The target is a DUF4352 domain-containing protein from Bacillaceae.

Target sequence: MALKKYNSSNKEKKLTMEVHHFIKDNKVYIECIVTPDFQFNKGTTKKEGKGYLEVYNNGKKLDEFTSGAFILTNLPKGKNKIDIMLKYNDKSDYGLVKSFTVELD

Starting minibinder: QKEEYEIYFYTKDKKYKRRFTVSVPNKEELKEFAEFLLRFFRAALKESGKNKGLSEEEIEIIIKIKKKKRV

In silico complex, binder last:
Amino acid sequence: MALKKYNSSNKEKKLTMEVHHFIKDNKVYIECIVTPDFQFNKGTTKKEGKGYLEVYNNGKKLDEFTSGAFILTNLPKGKNKIDIMLKYNDKSDYGLVKSFTVELD
Amino acid sequence: QKEEYEIYFYTKDKKYKRRFTVSVPNKEELKEFAEFLLRFFRAALKESGKNKGLSEEEIEIIIKIKKKKRV
């Protein structure tokens, strides 16, 4: 594979979202990292690089978070498909979604 | 209903540091969350090369937790 220097991320300023999760005692611990230069915040005004997360469980809205690290509790037994969506503060979409499934007993 | 905290991780020499803002239903969850985030911090430290060749067990990491103030 040829090594190539890519500097396109600086030029495009596109956001990316990475999600890590961990399960303990039927709770789902989540860390959501949005780069570059993104800040989770509270507010009602759309600003580039600011926003919050909407979280869905099996297609149904579960909660909203204004931080990148949080816990999901009281999820039903069995298969839970979790969707994490990045939103502007006026509730419009960035268009970034990450999904994963957890099995809870 | 949700409480926000900042969790700081740093090496004893303070040359590698990370801060996480955490939203939890209660402060009792902070210990579990800090343990989860510590794994992430250790992986990032190793990738940075600032672990100075020490294993995870040999690296002293300091954890400081502060509740976010509301104005």

All structures and changes in binding described here are computed predictions, not measurements.

## Mutant 1: Phe33 to Gln

Phe33, in the binder's first helix, rests against target Tyr29, Ala69, Phe70 and Ile71. Its substitution with Gln is predicted to be affinity-reducing, and the starting design remains the parent sequence. The mutant cannot be placed reliably on the target, but a polar amide probably suits this largely hydrophobic patch poorly.

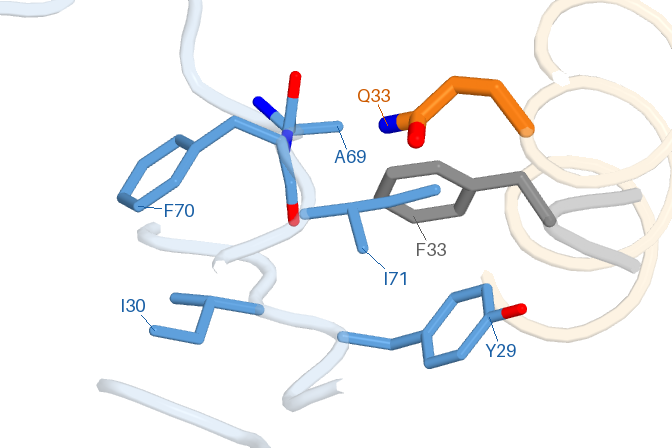
Phe33 to Gln, with the old side chain in gray, the new one in orange, and target Tyr29, Ala69, Phe70 and Ile71 among the residues in blue. Here and below, any dashes link polar atoms that lie close in one sampled model; the text counts only contacts that most of the models share.

## Mutant 2: Lys2 to Leu and Phe36 to Leu

Leucine replaces both Lys2 and Phe36 of the binder. Lys2, in a loop, forms a salt bridge with target Asp63, hydrogen-bonds to the Glu64 backbone and touches Phe65. Helical Phe36 contacts target His21, Phe22, Tyr29, Ile30 and Glu31. Next to the parent sequence, the mutant is predicted to bind worse, and it is dropped. Its binding mode is uncertain, and this pair alone cannot show which substitution is responsible.

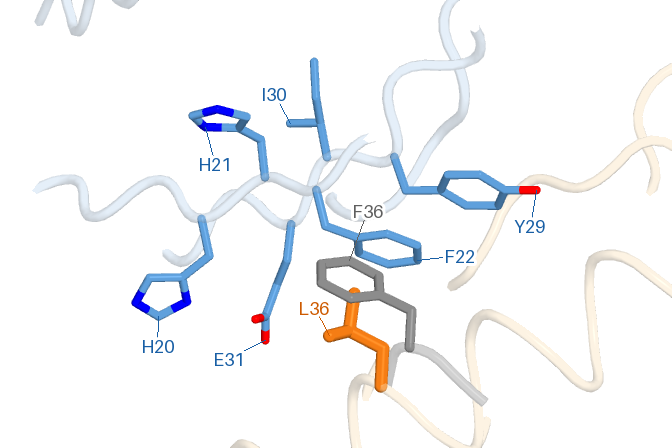
Phe36 to Leu, with target His20 to Phe22 and Tyr29 to Glu31.

## Mutant 3: Arg39 to Gln

Binder Arg39, a helical residue with no lasting target contact, becomes Gln. Computed affinity roughly matches that of the parent sequence, which is retained. Gln39 also makes no steady contact, which probably explains the tolerance, although binder Phe36 now reaches target His20.

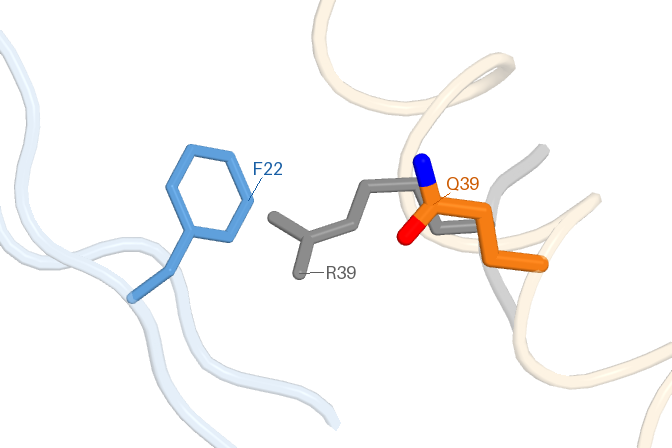
Arg39 to Gln, near target Phe22.

## Mutant 4: Asn51 to Glu

Asn51 lies in a binder loop and has no regular partner on the target. Once Glu is introduced, the binder is predicted to be neither appreciably tighter nor weaker, and Asn stays. The mutant's placement is uncertain, but the result is consistent with a position outside the interface.

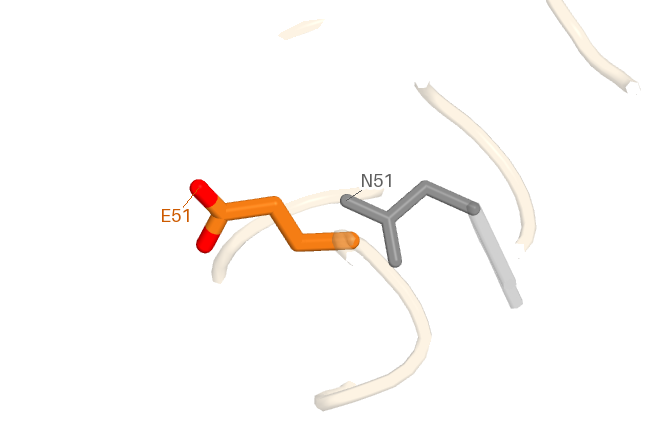
Asn51 to Glu, overlaid on the parent's pose, with no target residue close enough to draw.

## Mutant 5: Phe36 to Tyr

Tyr adds a hydroxyl to binder Phe36, the ring lying against target His21, Phe22 and Tyr29 to Glu31. The substitution is modelled as affinity-neutral and is not kept. Tyr36 touches only Phe22 and Glu31 of the target, and binder Phe40 loses its contact with Glu31. These losses do not explain the unchanged outcome, though the retained ring may supply enough packing.

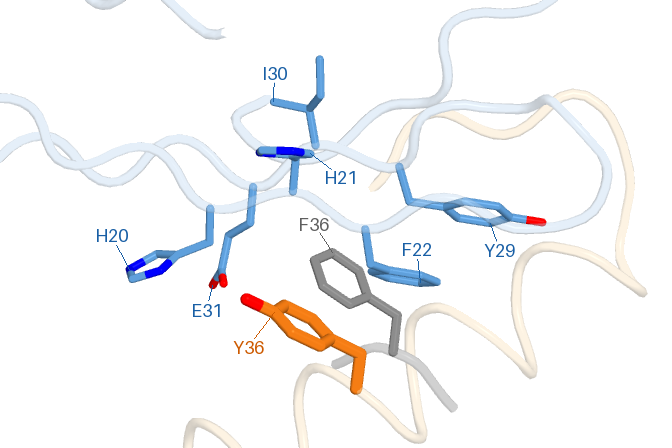
Phe36 to Tyr, among target residues including Phe22, Tyr29 and Glu31.

## Mutant 6: Ala44 to Arg

Ala44, in the binder's first helix, makes no steady contact with the target. Compared with the parent sequence, the Arg mutant is predicted to bind better, and it becomes the new parent. Arg44 only grazes target Glu18, His20 and Ile33. Such light contacts are an incomplete explanation, but a long, positive side chain may benefit from the nearby acidic Glu18.

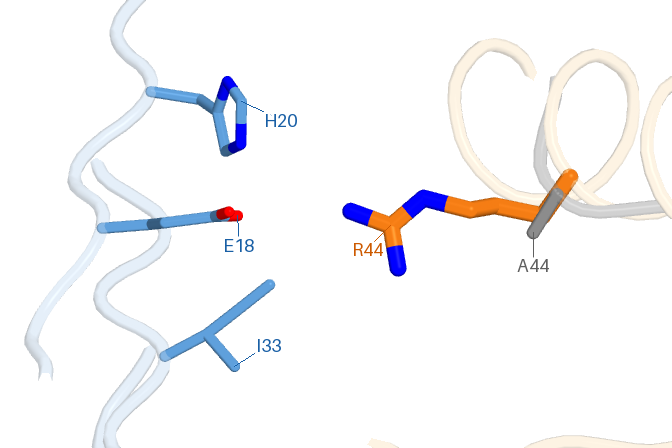
Ala44 to Arg, with target Glu18, His20 and Ile33.

## Mutant 7: Val22 to Ser and Arg39 to Phe

Val22, in the binder's second strand, sits against target Ala69 and becomes Ser. Binder Arg39, which now brushes target Phe22, becomes Phe. Predicted affinity falls far below that of the parent sequence, and both substitutions are discarded. No dependable complex emerges. Lost nonpolar packing at position 22, a poorly accommodated ring at 39, or both could be responsible.

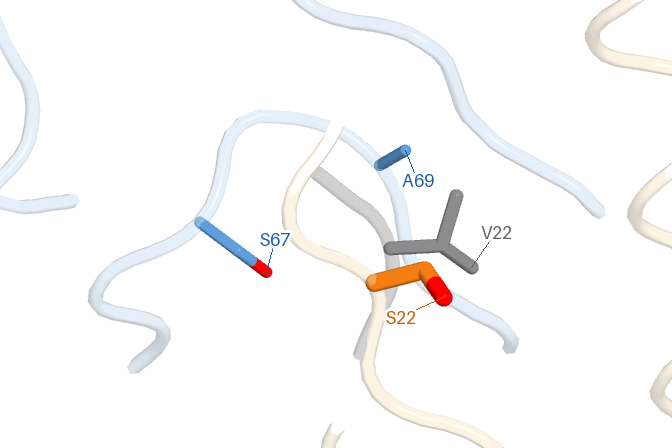
Val22 to Ser, beside target Ser67 and Ala69.

## Mutant 8: Val22 to Asp

Here binder Val22, the neighbor of target Ala69, changes alone. With Asp in its place, the binder is expected to be weaker, so Val stays. The bound arrangement is unresolved, but a carboxylate is costly to bury against a methyl group, and Asp favors strands less than Val does. Either effect could contribute.

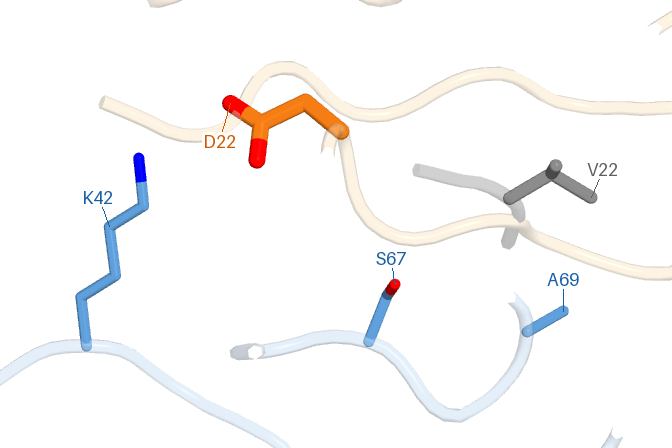
Val22 to Asp, overlaid on the parent's pose, with target Lys42, Ser67 and Ala69.

## Mutant 9: Pro25 to Trp

Pro25, in the loop after the binder's second strand, touches target Ile71. Its substitution with Trp is predicted to be strongly affinity-reducing and is rejected. The new contacts cannot be assigned with confidence. The indole may be too bulky, or the loop may depend on the rigidity of proline.

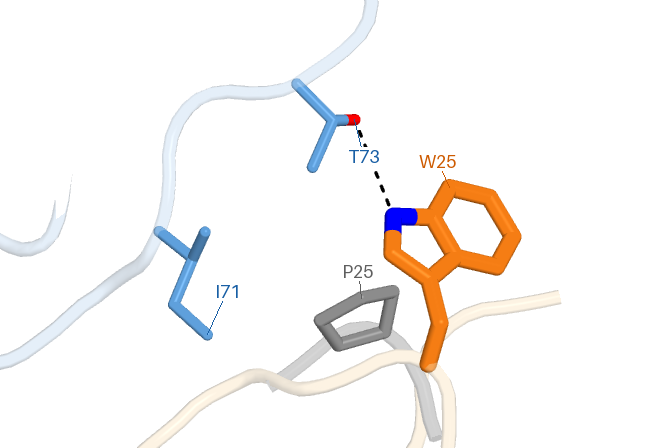
Pro25 to Trp, with target Ile71 and Thr73.

## Mutant 10: Leu37 to Lys

Leu37, in the binder's first helix, leans on target Glu31. The Lys mutant is predicted to bind worse than the parent sequence and is set aside. No trustworthy pose shows whether the opposite charges meet. A nearby acid does not guarantee a useful salt bridge, and the packing lost with leucine may outweigh any attraction.

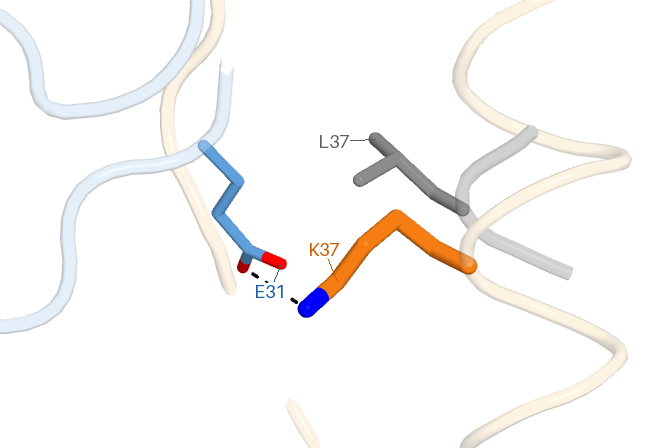
Leu37 to Lys, beside target Glu31.

## Mutant 11: Pro25 to Ile and Phe36 to Tyr

Binder Pro25, against target Ile71, becomes Ile, while binder Phe36, against target His21, Phe22 and Tyr29, becomes Tyr. Computed affinity decreases relative to the parent sequence, which stands, and the mutant's pose is uncertain. Because Tyr36 alone is tolerated in mutant 5, suspicion falls on the loss of proline, although that comparison uses an earlier parent.

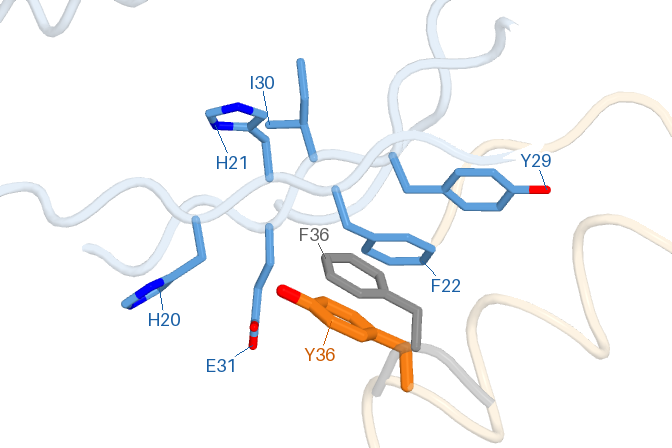
Phe36 to Tyr, with target neighbors including His21, Phe22 and Tyr29.

## Mutant 12: Lys2 to Leu

Binder Lys2 engages target Asp63, Glu64 and Phe65. Once Leu alone is introduced, predicted binding weakens, and Lys is retained. The complex is poorly defined, but leucine's side chain can form neither a salt bridge nor a hydrogen bond, a likely cause. This substitution could also account for mutant 2, leaving the effect of Leu36 unknown.

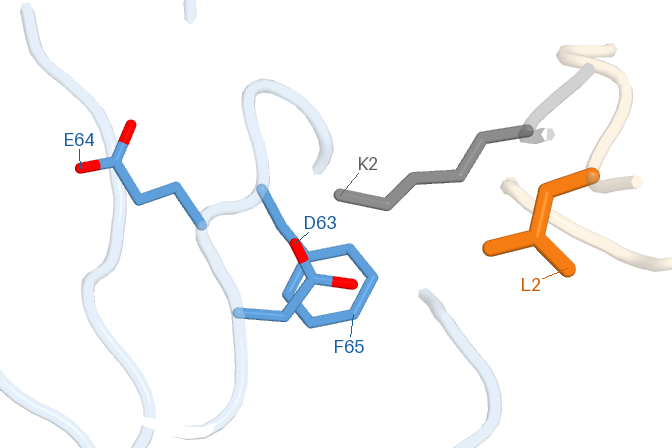
Lys2 to Leu, with target Asp63, Glu64 and Phe65.

## Mutant 13: Leu37 to Tyr and Arg70 to Gln

Binder Leu37, touching target Glu31, becomes Tyr. Binder Arg70, a loop residue lying against the like-charged target Lys42, becomes Gln. The pair is modelled as affinity-reducing and is not carried forward.

Tyr37 contacts target Ile33 and Ala69 and hydrogen-bonds to the Ala69 backbone, while Gln70 has no steady partner. Other helical residues gain packing, but binder Lys2 loses its hydrogen bond to target Glu64, and binder Phe20 and Phe36 lose touch with target Glu31 and His21, respectively. The larger ring may shift the interface, though the two substitutions are not separated.

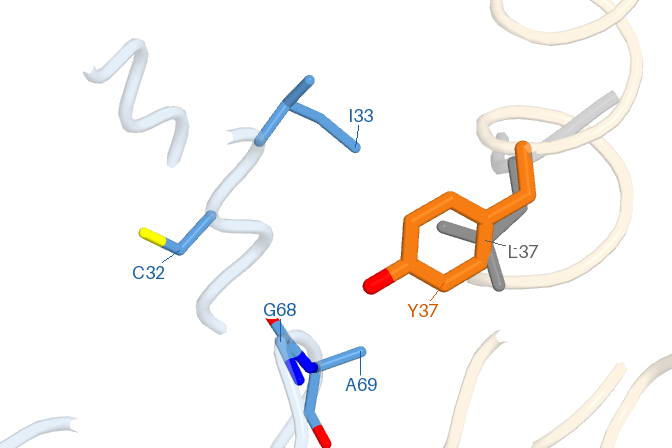
Leu37 to Tyr, with the parent overlaid on the new pose, near target Cys32, Ile33, Gly68 and Ala69.

## Mutant 14: Arg70 to Trp

Trp replaces binder Arg70, removing the positive charge beside target Lys42. Next to the parent sequence, the mutant is predicted to bind about equally well, so Arg stays. Trp70 only skims that lysine, suggesting that neither the repulsion nor the packing here matters much, or that their losses cancel.

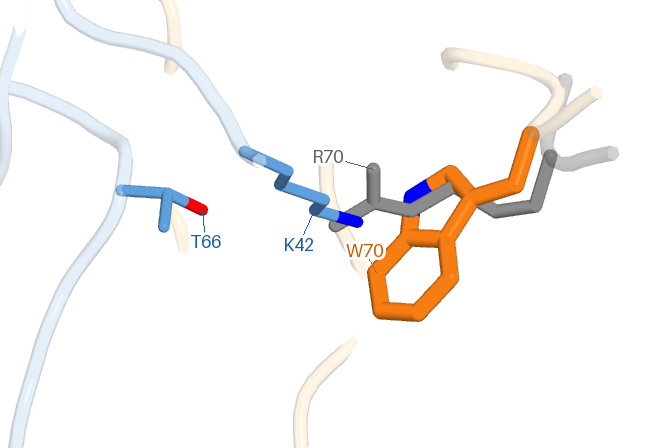
Arg70 to Trp, near target Lys42 and Thr66.

## Mutant 15: Phe33 to Leu

Binder Phe33, which covers target Tyr29, Ala69, Phe70 and Ile71, becomes Leu. Computed affinity is about level with that of the parent sequence, which is unchanged. Leu33 keeps all these partners except Tyr29, while nearby contacts are both gained and lost. Taken with the Gln mutant, this suggests that the position needs hydrophobicity more than an aromatic ring.

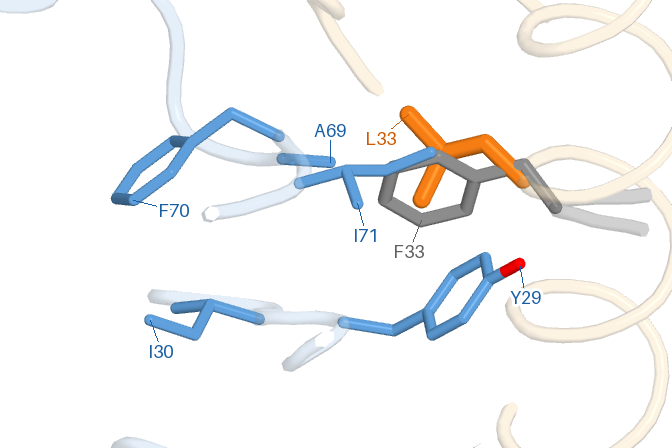
Phe33 to Leu, with target Tyr29, Ile30, Ala69, Phe70 and Ile71.

## Mutant 16: Phe20 to Tyr

Phe20, in the binder's second strand, lies against target Glu31. Once Tyr is introduced, the binder is predicted to be far tighter, and this mutant becomes the parent sequence.

Tyr20 preserves the packing and adds a hydrogen bond to Glu31. Binder Arg44 gains a salt bridge to the same glutamate, and binder Ser23 gains a backbone hydrogen bond with target Ile71. The hydroxyl probably satisfies a carboxylate that phenylalanine can only cover, and may help settle the strand against the target.

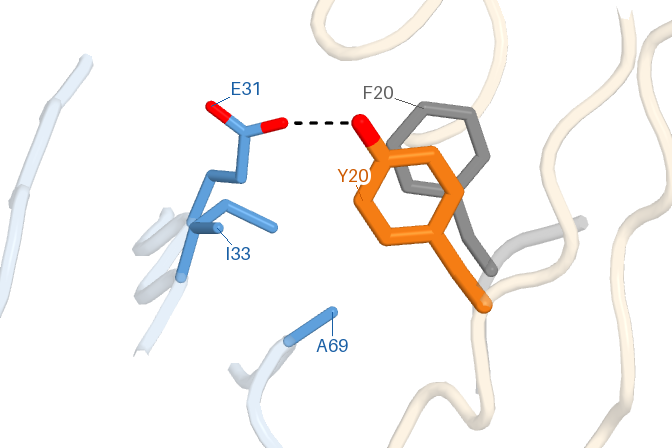
Phe20 to Tyr, with target Glu31, Ile33 and Ala69.

## Mutant 17: Lys2 to Leu and Arg70 to Lys

Binder Lys2, still engaging target Asp63, Glu64 and Phe65, becomes Leu. Binder Arg70, now without a steady contact, becomes Lys. Predicted affinity drops sharply relative to the parent sequence, and the pair is rejected. No reliable pose is available. Mutant 12 points to the loss of Lys2, although a contribution from Lys70 cannot be excluded.

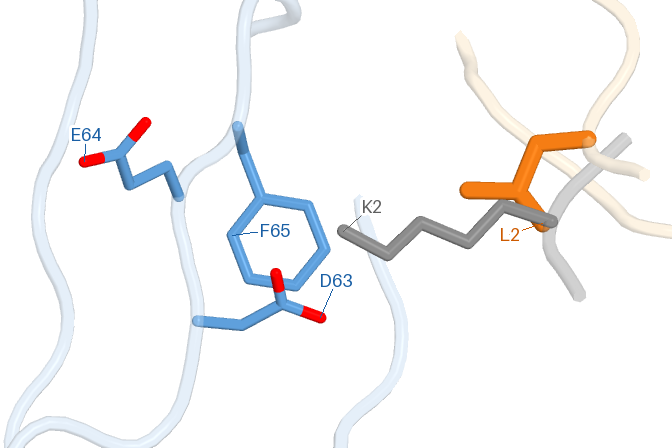
Lys2 to Leu, beside target Asp63, Glu64 and Phe65.

## Mutant 18: Ser23 to Thr and Glu32 to Asp

Binder Ser23, which pairs its backbone with target Ala69 and Ile71 and touches Phe70, becomes Thr. In the binder's helix, Glu32, which contacts target Phe22 and Tyr29 and forms a salt bridge with Lys24, becomes Asp. The pair is predicted to be affinity-enhancing, and both substitutions enter the parent sequence.

Thr23 keeps the backbone pairing, touches target Phe65 instead of Phe70 and hydrogen-bonds to Ser67. Asp32 keeps the salt bridge and the Tyr29 contact but leaves Phe22, and binder Phe40 parts from target Glu31. Threonine's new contacts and preference for strands may help, but neither substitution can be credited alone.

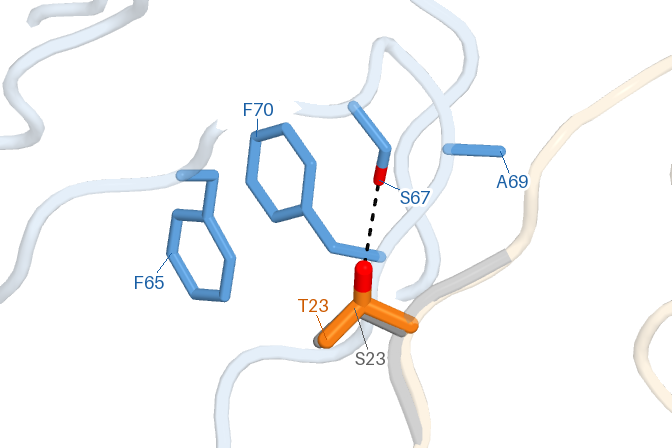
Ser23 to Thr, with target Phe65, Ser67, Ala69 and Phe70.

## Mutant 19: Arg44 to Ala

Binder Arg44, which now forms salt bridges with target Glu18 and Glu31, reverts to Ala. The mutant is predicted to bind worse than the parent sequence, so Arg stays. Ala44 has no lasting target contact, although binder Phe40 again touches Glu31. Together with mutant 6, this supports a role for a long, positive side chain here.

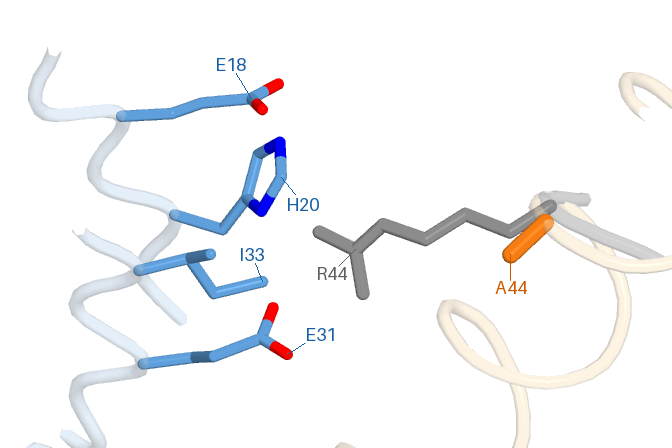
Arg44 to Ala, with target Glu18, His20, Glu31 and Ile33.

## The final design and what the target favors

The best design is mutant 18, which carries Phe20 to Tyr, Ser23 to Thr, Glu32 to Asp and Ala44 to Arg. It is predicted to bind far better than the starting design, and its interface is modelled with confidence.

Final sequence: QKEEYEIYFYTKDKKYKRRYTVTVPNKEELKDFAEFLLRFFRARLKESGKNKGLSEEEIEIIIKIKKKKRV

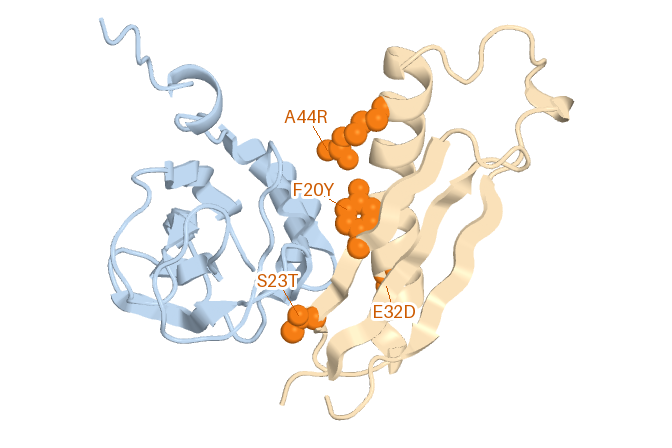
The final complex, with the target in pale blue, the binder in pale orange and the side chains that differ from the start as orange spheres.

The predictions favor a binder strand that pairs with the target backbone at Ala69 and Ile71, beside a helix that covers the surface around target Tyr29 and Glu31. On the binder, nonpolar packing is served by Val22, Pro25, Leu37, Phe or Leu at position 33, and Phe or Tyr at 36.

Around this core, the predictions favor matched polar partners: Tyr20 to hydrogen-bond with target Glu31, Arg44 to pair with target Glu18 and Glu31, and Lys2 to meet target Asp63. Binder Thr23 and Asp32, facing target Ser67 and Lys24, are favored as a pair. The single substitutions tried at binder positions 39, 51 and 70 make little difference.

The changes to avoid in the binder, by these predictions, are a polar amide at 33, a negative charge at 22, a lysine at 37, a bulky replacement for Pro25, and loss of the positive side chain at 2 or 44.